# Redesigning a minibinder for the phage lambda side tail fibre

The target is side tail fibre-repeat-2 of the Stf protein from bacteriophage lambda.

Target sequence: MATTVYKVLAQTGSSGSTGNGSATLTAVTNTNLYTVPSATSAILSTIIICNQASAAATYRIAIRPAGAAVATQHWIVYGATVAASDSTALTLGITLATTDVVTVYASAATMSFSLYGTELS

Starting binder sequence: GPYDIDLEKYKRDNPDATAEDLAREILQRVAEVPGMDPKVFKGARKKLLKDPAFLKNLEEILKRVFQ

Predicted structure:
Amino acid sequence: MATTVYKVLAQTGSSGSTGNGSATLTAVTNTNLYTVPSATSAILSTIIICNQASAAATYRIAIRPAGAAVATQHWIVYGATVAASDSTALTLGITLATTDVVTVYASAATMSFSLYGTELS
Amino acid sequence: GPYDIDLEKYKRDNPDATAEDLAREILQRVAEVPGMDPKVFKGARKKLLKDPAFLKNLEEILKRVFQ
Repeated sequence: MATTVYKVLAQTGSSGSTGNGSATLTAVTNTNLYTVPSATSAILSTIIICNQASAAATYRIAIRPAGAAVATQHWIVYGATVAASDSTALTLGITLATTDVVTVYASAATMSFSLYGTELS
Repeated sequence: GPYDIDLEKYKRDNPDATAEDLAREILQRVAEVPGMDPKVFKGARKKLLKDPAFLKNLEEILKRVFQ
């Protein structure tokens, strides 16, 4: 029977992270948000990017098949802006396979990333 | 987690629910996650409620779950 739960797959910010393969966010650094678990497909729904600072900040998002080293084709967002004290969202609508990695980058440590979807195993 | 949605139960309890109904339920639960500042979440909520891609994604998830 397939997994039927819509949930937070992963979150990261400067004070911590949750989710498989997730690392605590460091600004100006590629940070892994989520790694698809073994024997699992993940249906990604949306990623929410939150900026808690009083100044605008920018972000990047990469999808890395099988955790391949970051390369230019992996970036699906490269330098988009979130206004001060605001948030935005991107709906991915894609299915990832075991070991695929979602990697993020924030220009400021005050940003956070939340990934929602479901896992099929 | 307590903010997860069991999609089979949701569908059984709400057989006529649309993707829009599910979207509102998801966004309510996202807003209840500890550490989510509602003033900051307002931008993402507004964007997602009007985003046809989000609704289409939810429809696809529901179809895959109930096949």

All structures and binding effects here are computed predictions, so experiments might tell a different story.

## 1. Val40Ile/Phe54Ile

Val40Ile/Phe54Ile: a far better binder than the starting design, by prediction. In the binder's third helix, Ile40 keeps valine's backbone hydrogen bonds to target Ser87 and its packing against Ser85 and Asp86, but the longer side chain meets Gln52 instead of Cys50. In the fourth helix, position 54 trades an aromatic ring against target Thr46 for a smaller, branched side chain against Ala89.

Nearby contacts shift too: binder Gly43 and Asn57 gain hydrogen bonds to target Asp86 and Thr91, respectively, while binder Lys47 loses those to Thr88 and Ala89. The helices may sit better on the target's strands, though neither replacement can be credited alone. Both carry forward in the current lead.

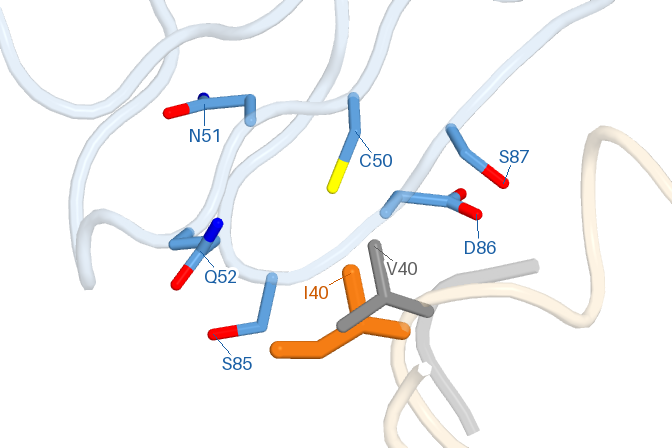
Val40Ile near target Cys50, Gln52, Ser85, Asp86 and Ser87, with the old side chain gray, the new one orange and target residues blue. The close-ups each come from a single predicted structure, whose polar contacts are dashed; the text goes by what most predictions agree on, which may be fewer bonds.

## 2. Leu7Phe

The Leu7Phe variant is predicted to associate less readily than the current lead. Either residue, in the binder's first helix, makes a backbone hydrogen bond with target Thr4 and rests against Thr4 and Tyr6. With the ring present, however, binder Leu58 loses Tyr6 and binder Val65 loses Thr4, suggesting that the extra bulk displaces its neighbours. Leu7 stays.

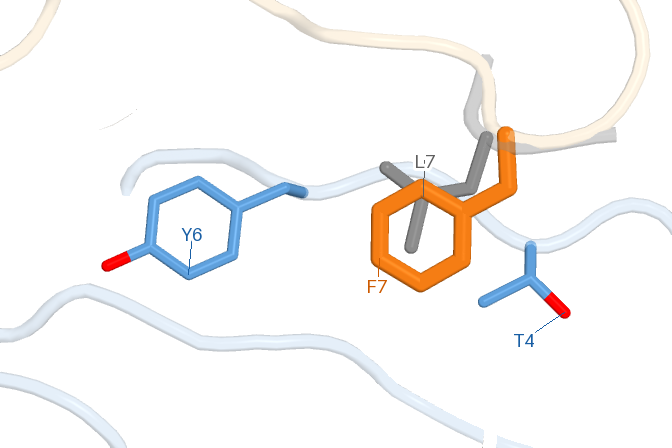
Leu7Phe beside target Thr4 and Tyr6.

## 3. Ile40Val/Gly43Asp

The Ile40Val/Gly43Asp pair sharply reduces predicted affinity relative to the current lead. Binder Ile40, which reaches target Gln52, reverts to valine, and Gly43, whose backbone bonds to target Asp86, gains an acidic side chain. Crowding or charge repulsion could follow, but there is no reliable bound structure to check, and the two effects cannot be separated.

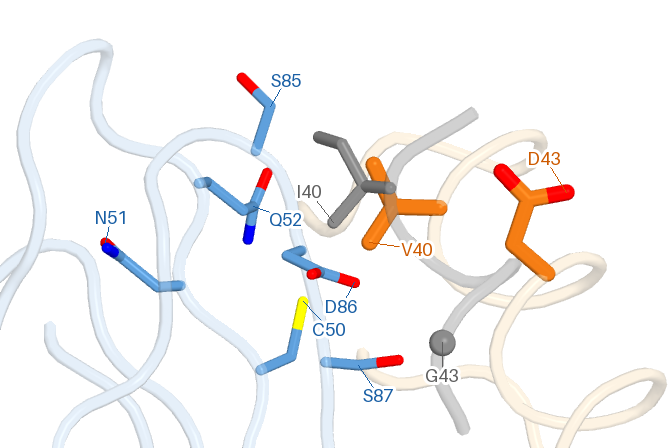
Ile40Val/Gly43Asp near target Cys50, Gln52, Ser85, Asp86 and Ser87.

## 4. Gly43Gln

Carrying Gly43Gln, the binder is expected to bind far worse than the current lead. Its placement on the target becomes uncertain, even though Ile40 remains and glutamine is neutral. Position 43 can therefore cause trouble without a charge, probably because its backbone approaches target Asp86 too closely to leave room for such a side chain.

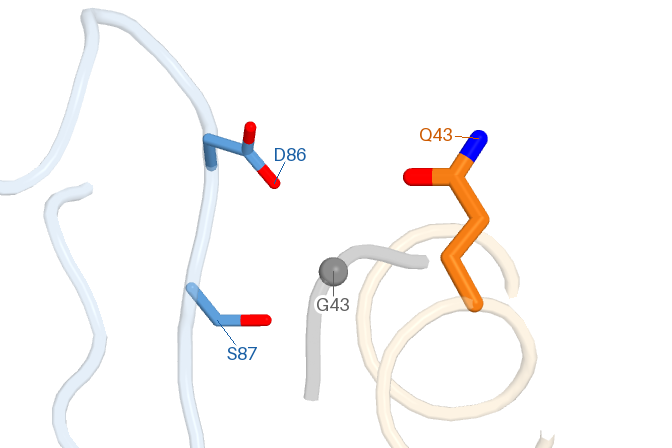
Gly43Gln laid onto the current lead's pose, beside target Asp86 and Ser87.

## 5. Phe41Trp

The complex with the Phe41Trp variant is modelled as about as tight as the current lead's. In the binder's third helix, both aromatics lean on target Ile48 and hydrogen-bond to Ser87 through the backbone. The larger ring seems to fit without adding anything, so Phe41 stays.

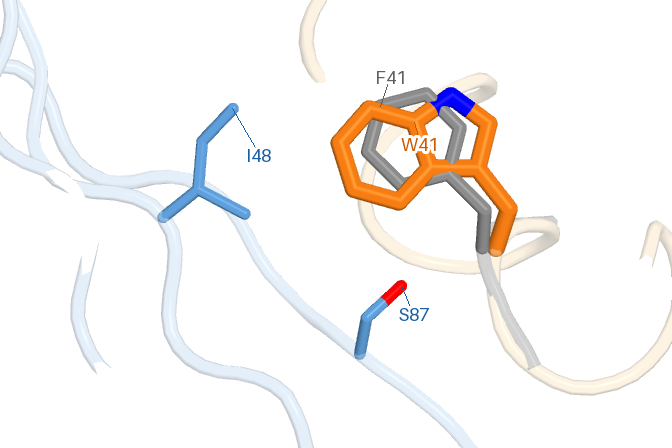
Phe41Trp beside target Ile48 and Ser87.

## 6. Leu7Ala/Leu58Asp

Leu7Ala/Leu58Asp: a far worse predicted binder than the current lead. Both leucines cover target Tyr6, and neither new residue does. Binder Ala7 retains its hold on target Thr4, while Asp58, in the fourth helix, hydrogen-bonds to target Ser45.

Binder Ile61 and Leu62 now touch Tyr6, without rescuing the design. Lost leucine packing and a charge in a greasy neighbourhood are both plausible costs, in unknown proportions.

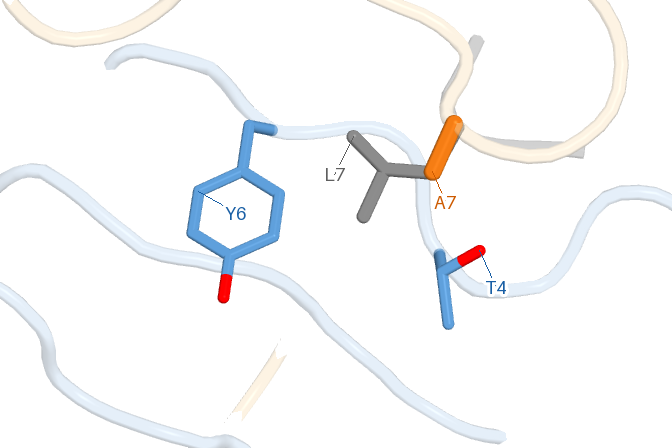
Leu7Ala beside target Thr4 and Tyr6.

## 7. Lys42Asp/Ala44Leu

The Lys42Asp/Ala44Leu variant is predicted to associate much less readily than the current lead. In the lead's third helix, Lys42 grazes target Asp86, and Ala44 nestles against Ser87 and Thr88 with its backbone bonded to Ser87. Aspartate could repel Asp86, and leucine could pry the backbones apart. Without a dependable structure for the variant, either remains possible.

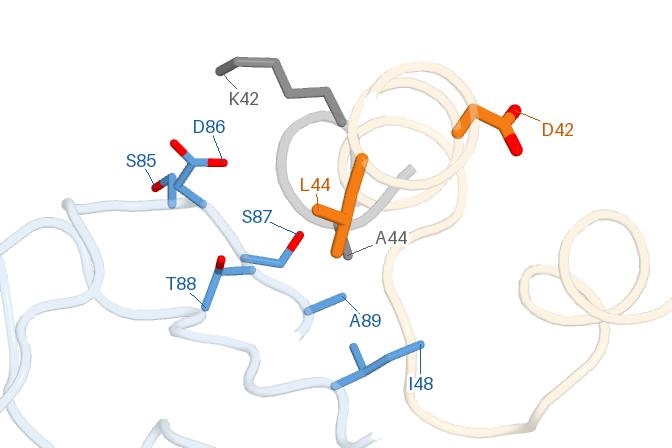
Lys42Asp/Ala44Leu laid onto the current lead's pose, near target Ile48 and Ser85 through Ala89.

## 8. Leu48Phe/Ala53Leu

The Leu48Phe/Ala53Leu pair greatly lowers computed affinity compared with the current lead. Binder Leu48, in the third helix, sits against target Ala89, while Ala53, in the fourth, just brushes target Thr91. Enlarging both may overfill the space along this strand, but the new contacts are uncertain and neither replacement is tested alone.

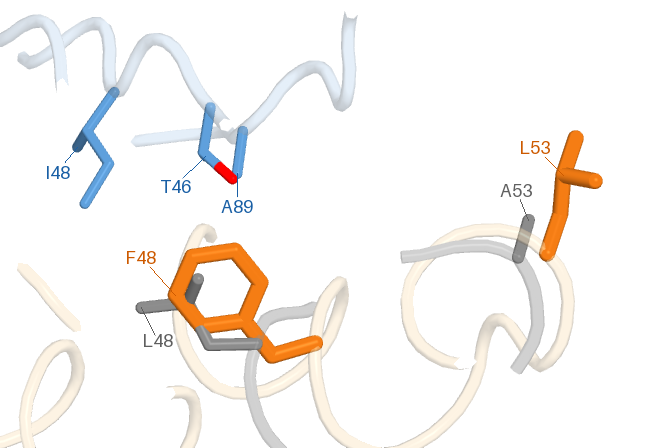
Leu48Phe/Ala53Leu near target Thr46, Ile48 and Ala89.

## 9. Val30Gly

Carrying Val30Gly, the binder is predicted to bind far worse than the current lead. Val30 extends from the binder's second helix to target Tyr116, and without it no clear binding mode emerges. Glycine removes the hydrophobic side chain and also tends to destabilize helices, so both interface and fold may suffer.

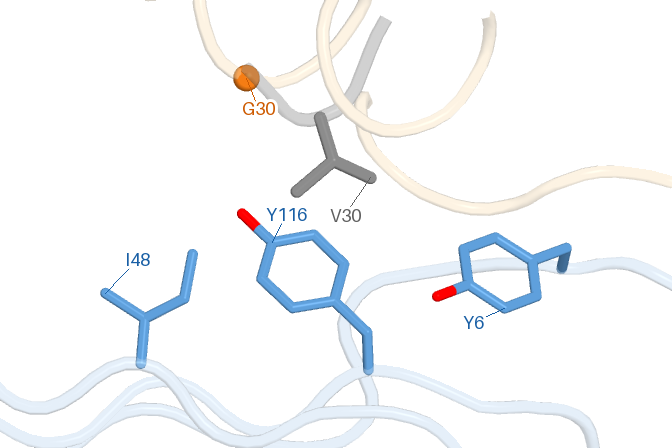
Val30Gly laid onto the current lead's pose, near target Tyr6, Ile48 and Tyr116.

## 10. Asp6Tyr

The complex with the Asp6Tyr variant is expected to be much weaker than the current lead's. Binder Asp6 lies in the N-terminal loop and touches target Thr3, while the tyrosine variant cannot be placed reliably. That modest contact does not explain so large a loss.

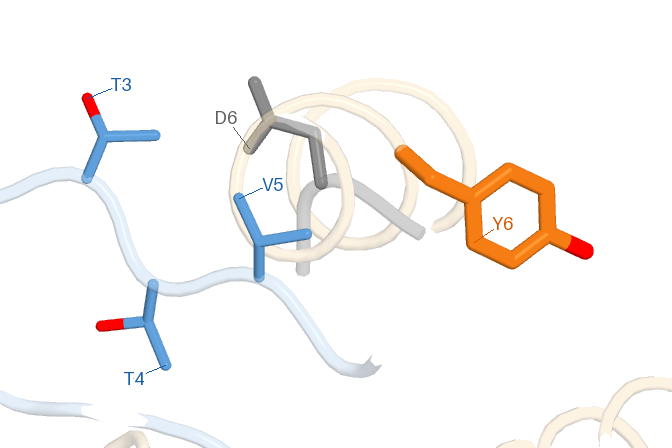
Asp6Tyr laid onto the current lead's pose, beside target Thr3, Thr4 and Val5.

## 11. Ile61Thr

Ile61Thr: a much poorer binder than the current lead, as computed. Ile61 rests the binder's fourth helix against target Ile43 and Ser45, and the variant yields no trustworthy complex. Threonine keeps the branching but is shorter and polar, which suggests that this spot needs hydrophobic reach.

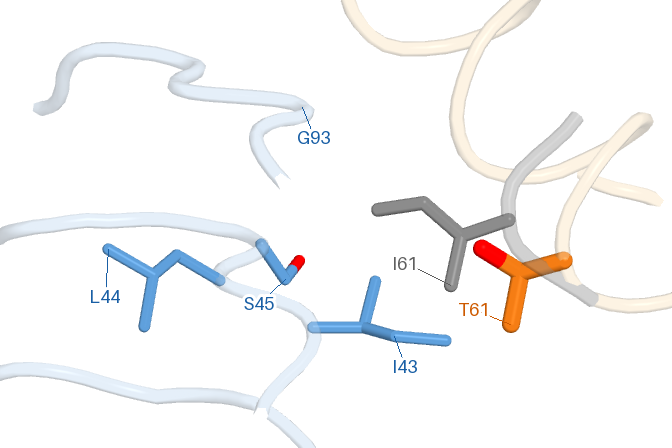
Ile61Thr laid onto the current lead's pose, near target Ile43, Leu44, Ser45 and Gly93.

## 12. Gly43Met

The Gly43Met variant is predicted to associate far less readily than the current lead. Its bound arrangement is unresolved, including the backbone bond to target Asp86. Nonpolar methionine fares like polar glutamine, which points to size over chemistry and fits the earlier aspartate design too.

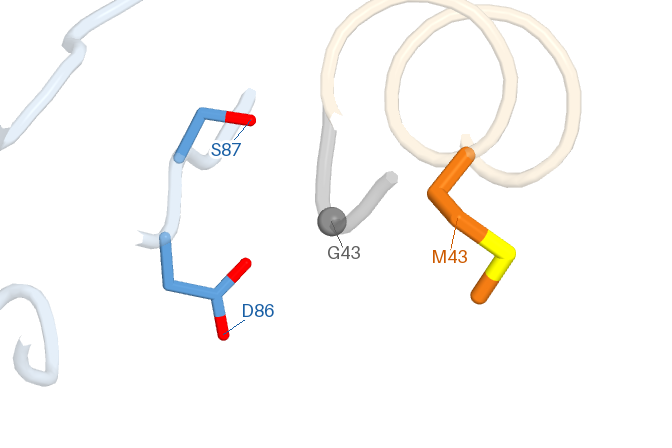
Gly43Met laid onto the current lead's pose, beside target Asp86 and Ser87.

## 13. Ile26Arg

The Ile26Arg replacement cuts predicted affinity far below the current lead's. From the binder's second helix, Ile26 joins Leu7 and Leu58 around target Tyr6. A long, charged arginine probably disrupts this hydrophobic cluster, although the variant's structure is too uncertain to show how.

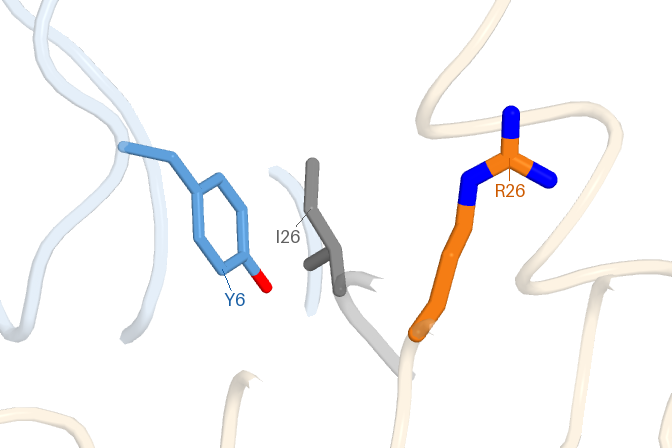
Ile26Arg beside target Tyr6.

## 14. Ile40Arg/Arg64Thr

Carrying Ile40Arg/Arg64Thr, the binder is expected to bind much worse than the current lead. Binder Ile40 fits against target Gln52, Ser85 and Asp86, and Arg64, in the fourth helix, hydrogen-bonds to target Thr95. Arginine may be too large for the first site, despite the nearby acid, or threonine too short for the second. No convincing complex is available to decide between them.

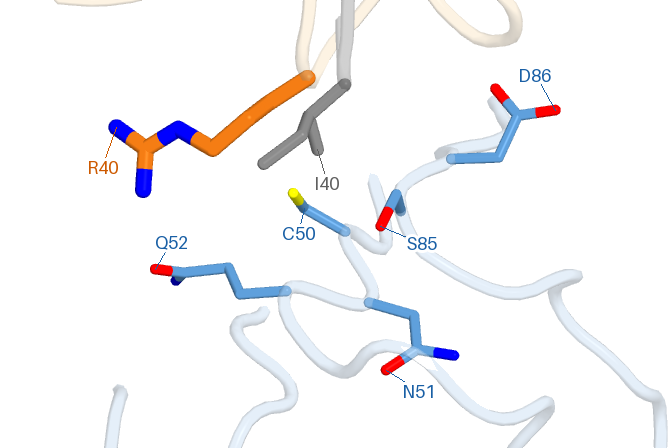
Ile40Arg near target Cys50, Asn51, Gln52, Ser85 and Asp86.

## 15. Val33Gln

The complex with the Val33Gln variant is predicted to be tighter than the current lead's. In the loop after the binder's second helix, valine hardly reaches target Tyr116. Glutamine both lies against that tyrosine and hydrogen-bonds to it, so added length and a polar tip probably account for the gain. This design becomes the current lead.

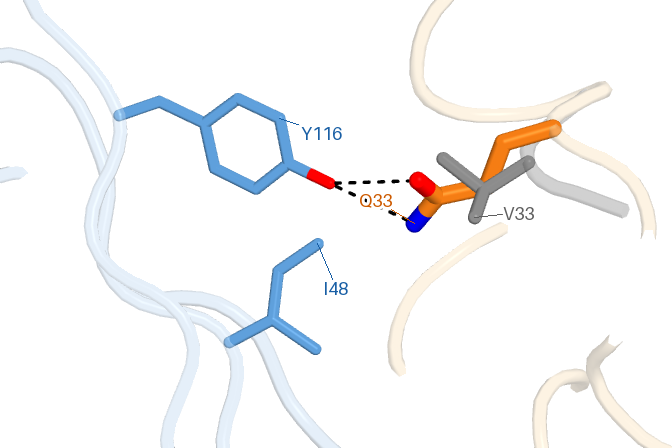
Val33Gln near target Ile48 and Tyr116.

## 16. Leu7Phe

Leu7Phe, now alongside Gln33: a worse predicted binder than the current lead. The ring preserves leucine's contacts with target Thr4 and Tyr6, but binder Leu58 again loses Tyr6, and new contacts elsewhere with target Val5 and Gly93 do not compensate. The repeat supports the idea of crowding around Tyr6, and Leu7 stays.

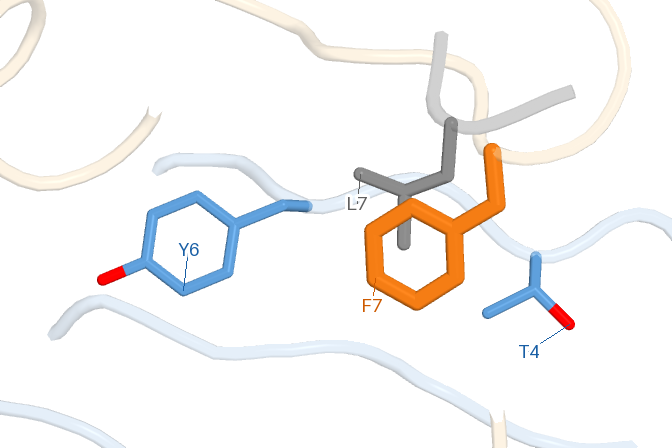
Leu7Phe in the Gln33 binder, beside target Thr4 and Tyr6.

## 17. Tyr3Phe

The Tyr3Phe variant is predicted to associate more readily than the current lead. In the binder's N-terminal loop, tyrosine only skims target Tyr6, whereas phenylalanine settles against Tyr6, Lys7, Val8 and Tyr116. A hydroxyl is costly to bury without a partner, so removing it plausibly lets the ring tuck in. The replacement is kept.

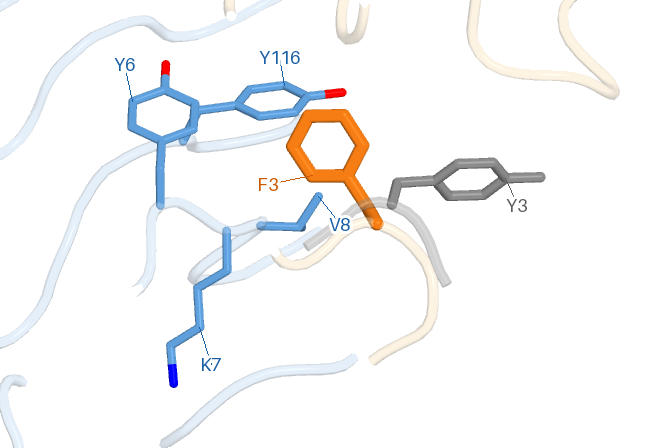
Tyr3Phe among target Tyr6, Lys7, Val8 and Tyr116.

## What this target wants from a binder

The best design overall is Tyr3Phe/Val33Gln/Val40Ile/Phe54Ile, predicted to bind far better than the start.

Final binder sequence: GPFDIDLEKYKRDNPDATAEDLAREILQRVAEQPGMDPKIFKGARKKLLKDPAILKNLEEILKRVFQ

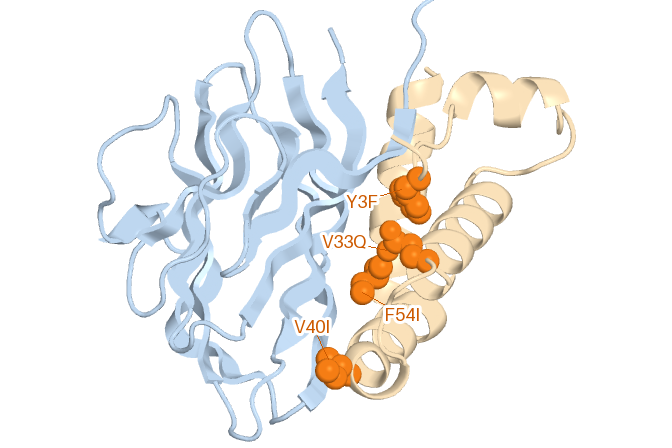
The whole final complex, with the target pale blue, the binder pale orange and side chains that differ from the start as orange spheres.

The predictions favor well-fitted hydrophobic cover for two target tyrosines. Binder Phe3, Ile5, Leu7, Ile26 and Leu58 surround Tyr6, while Phe3 and Val30 meet Tyr116 and Gln33 adds a hydrogen bond to it. Phenylalanine beats tyrosine at binder position 3, leucine beats phenylalanine at 7, and glutamine beats valine at 33.

They also favor a close backbone approach to target Asp86 and Ser87. The best binder uses isoleucine at 40, an aromatic at 41 (tryptophan serves about as well as phenylalanine), glycine at 43 and alanine at 44, with Lys42 forming a salt bridge to Asp86. Further along, its aliphatic Leu48 and Ile54 meet target Ala89, and its Ile61 meets Ile43 and Ser45.

On the binder, the predictions argue against adding a side chain at 43, removing the one at 30, or placing arginine at 26, threonine at 61 or tyrosine at 6. Charges at 40 and 58, an acid at 42, shorter residues at 7 and 64, and extra bulk at 44, 48 and 53 also look risky, though that evidence comes only from paired replacements.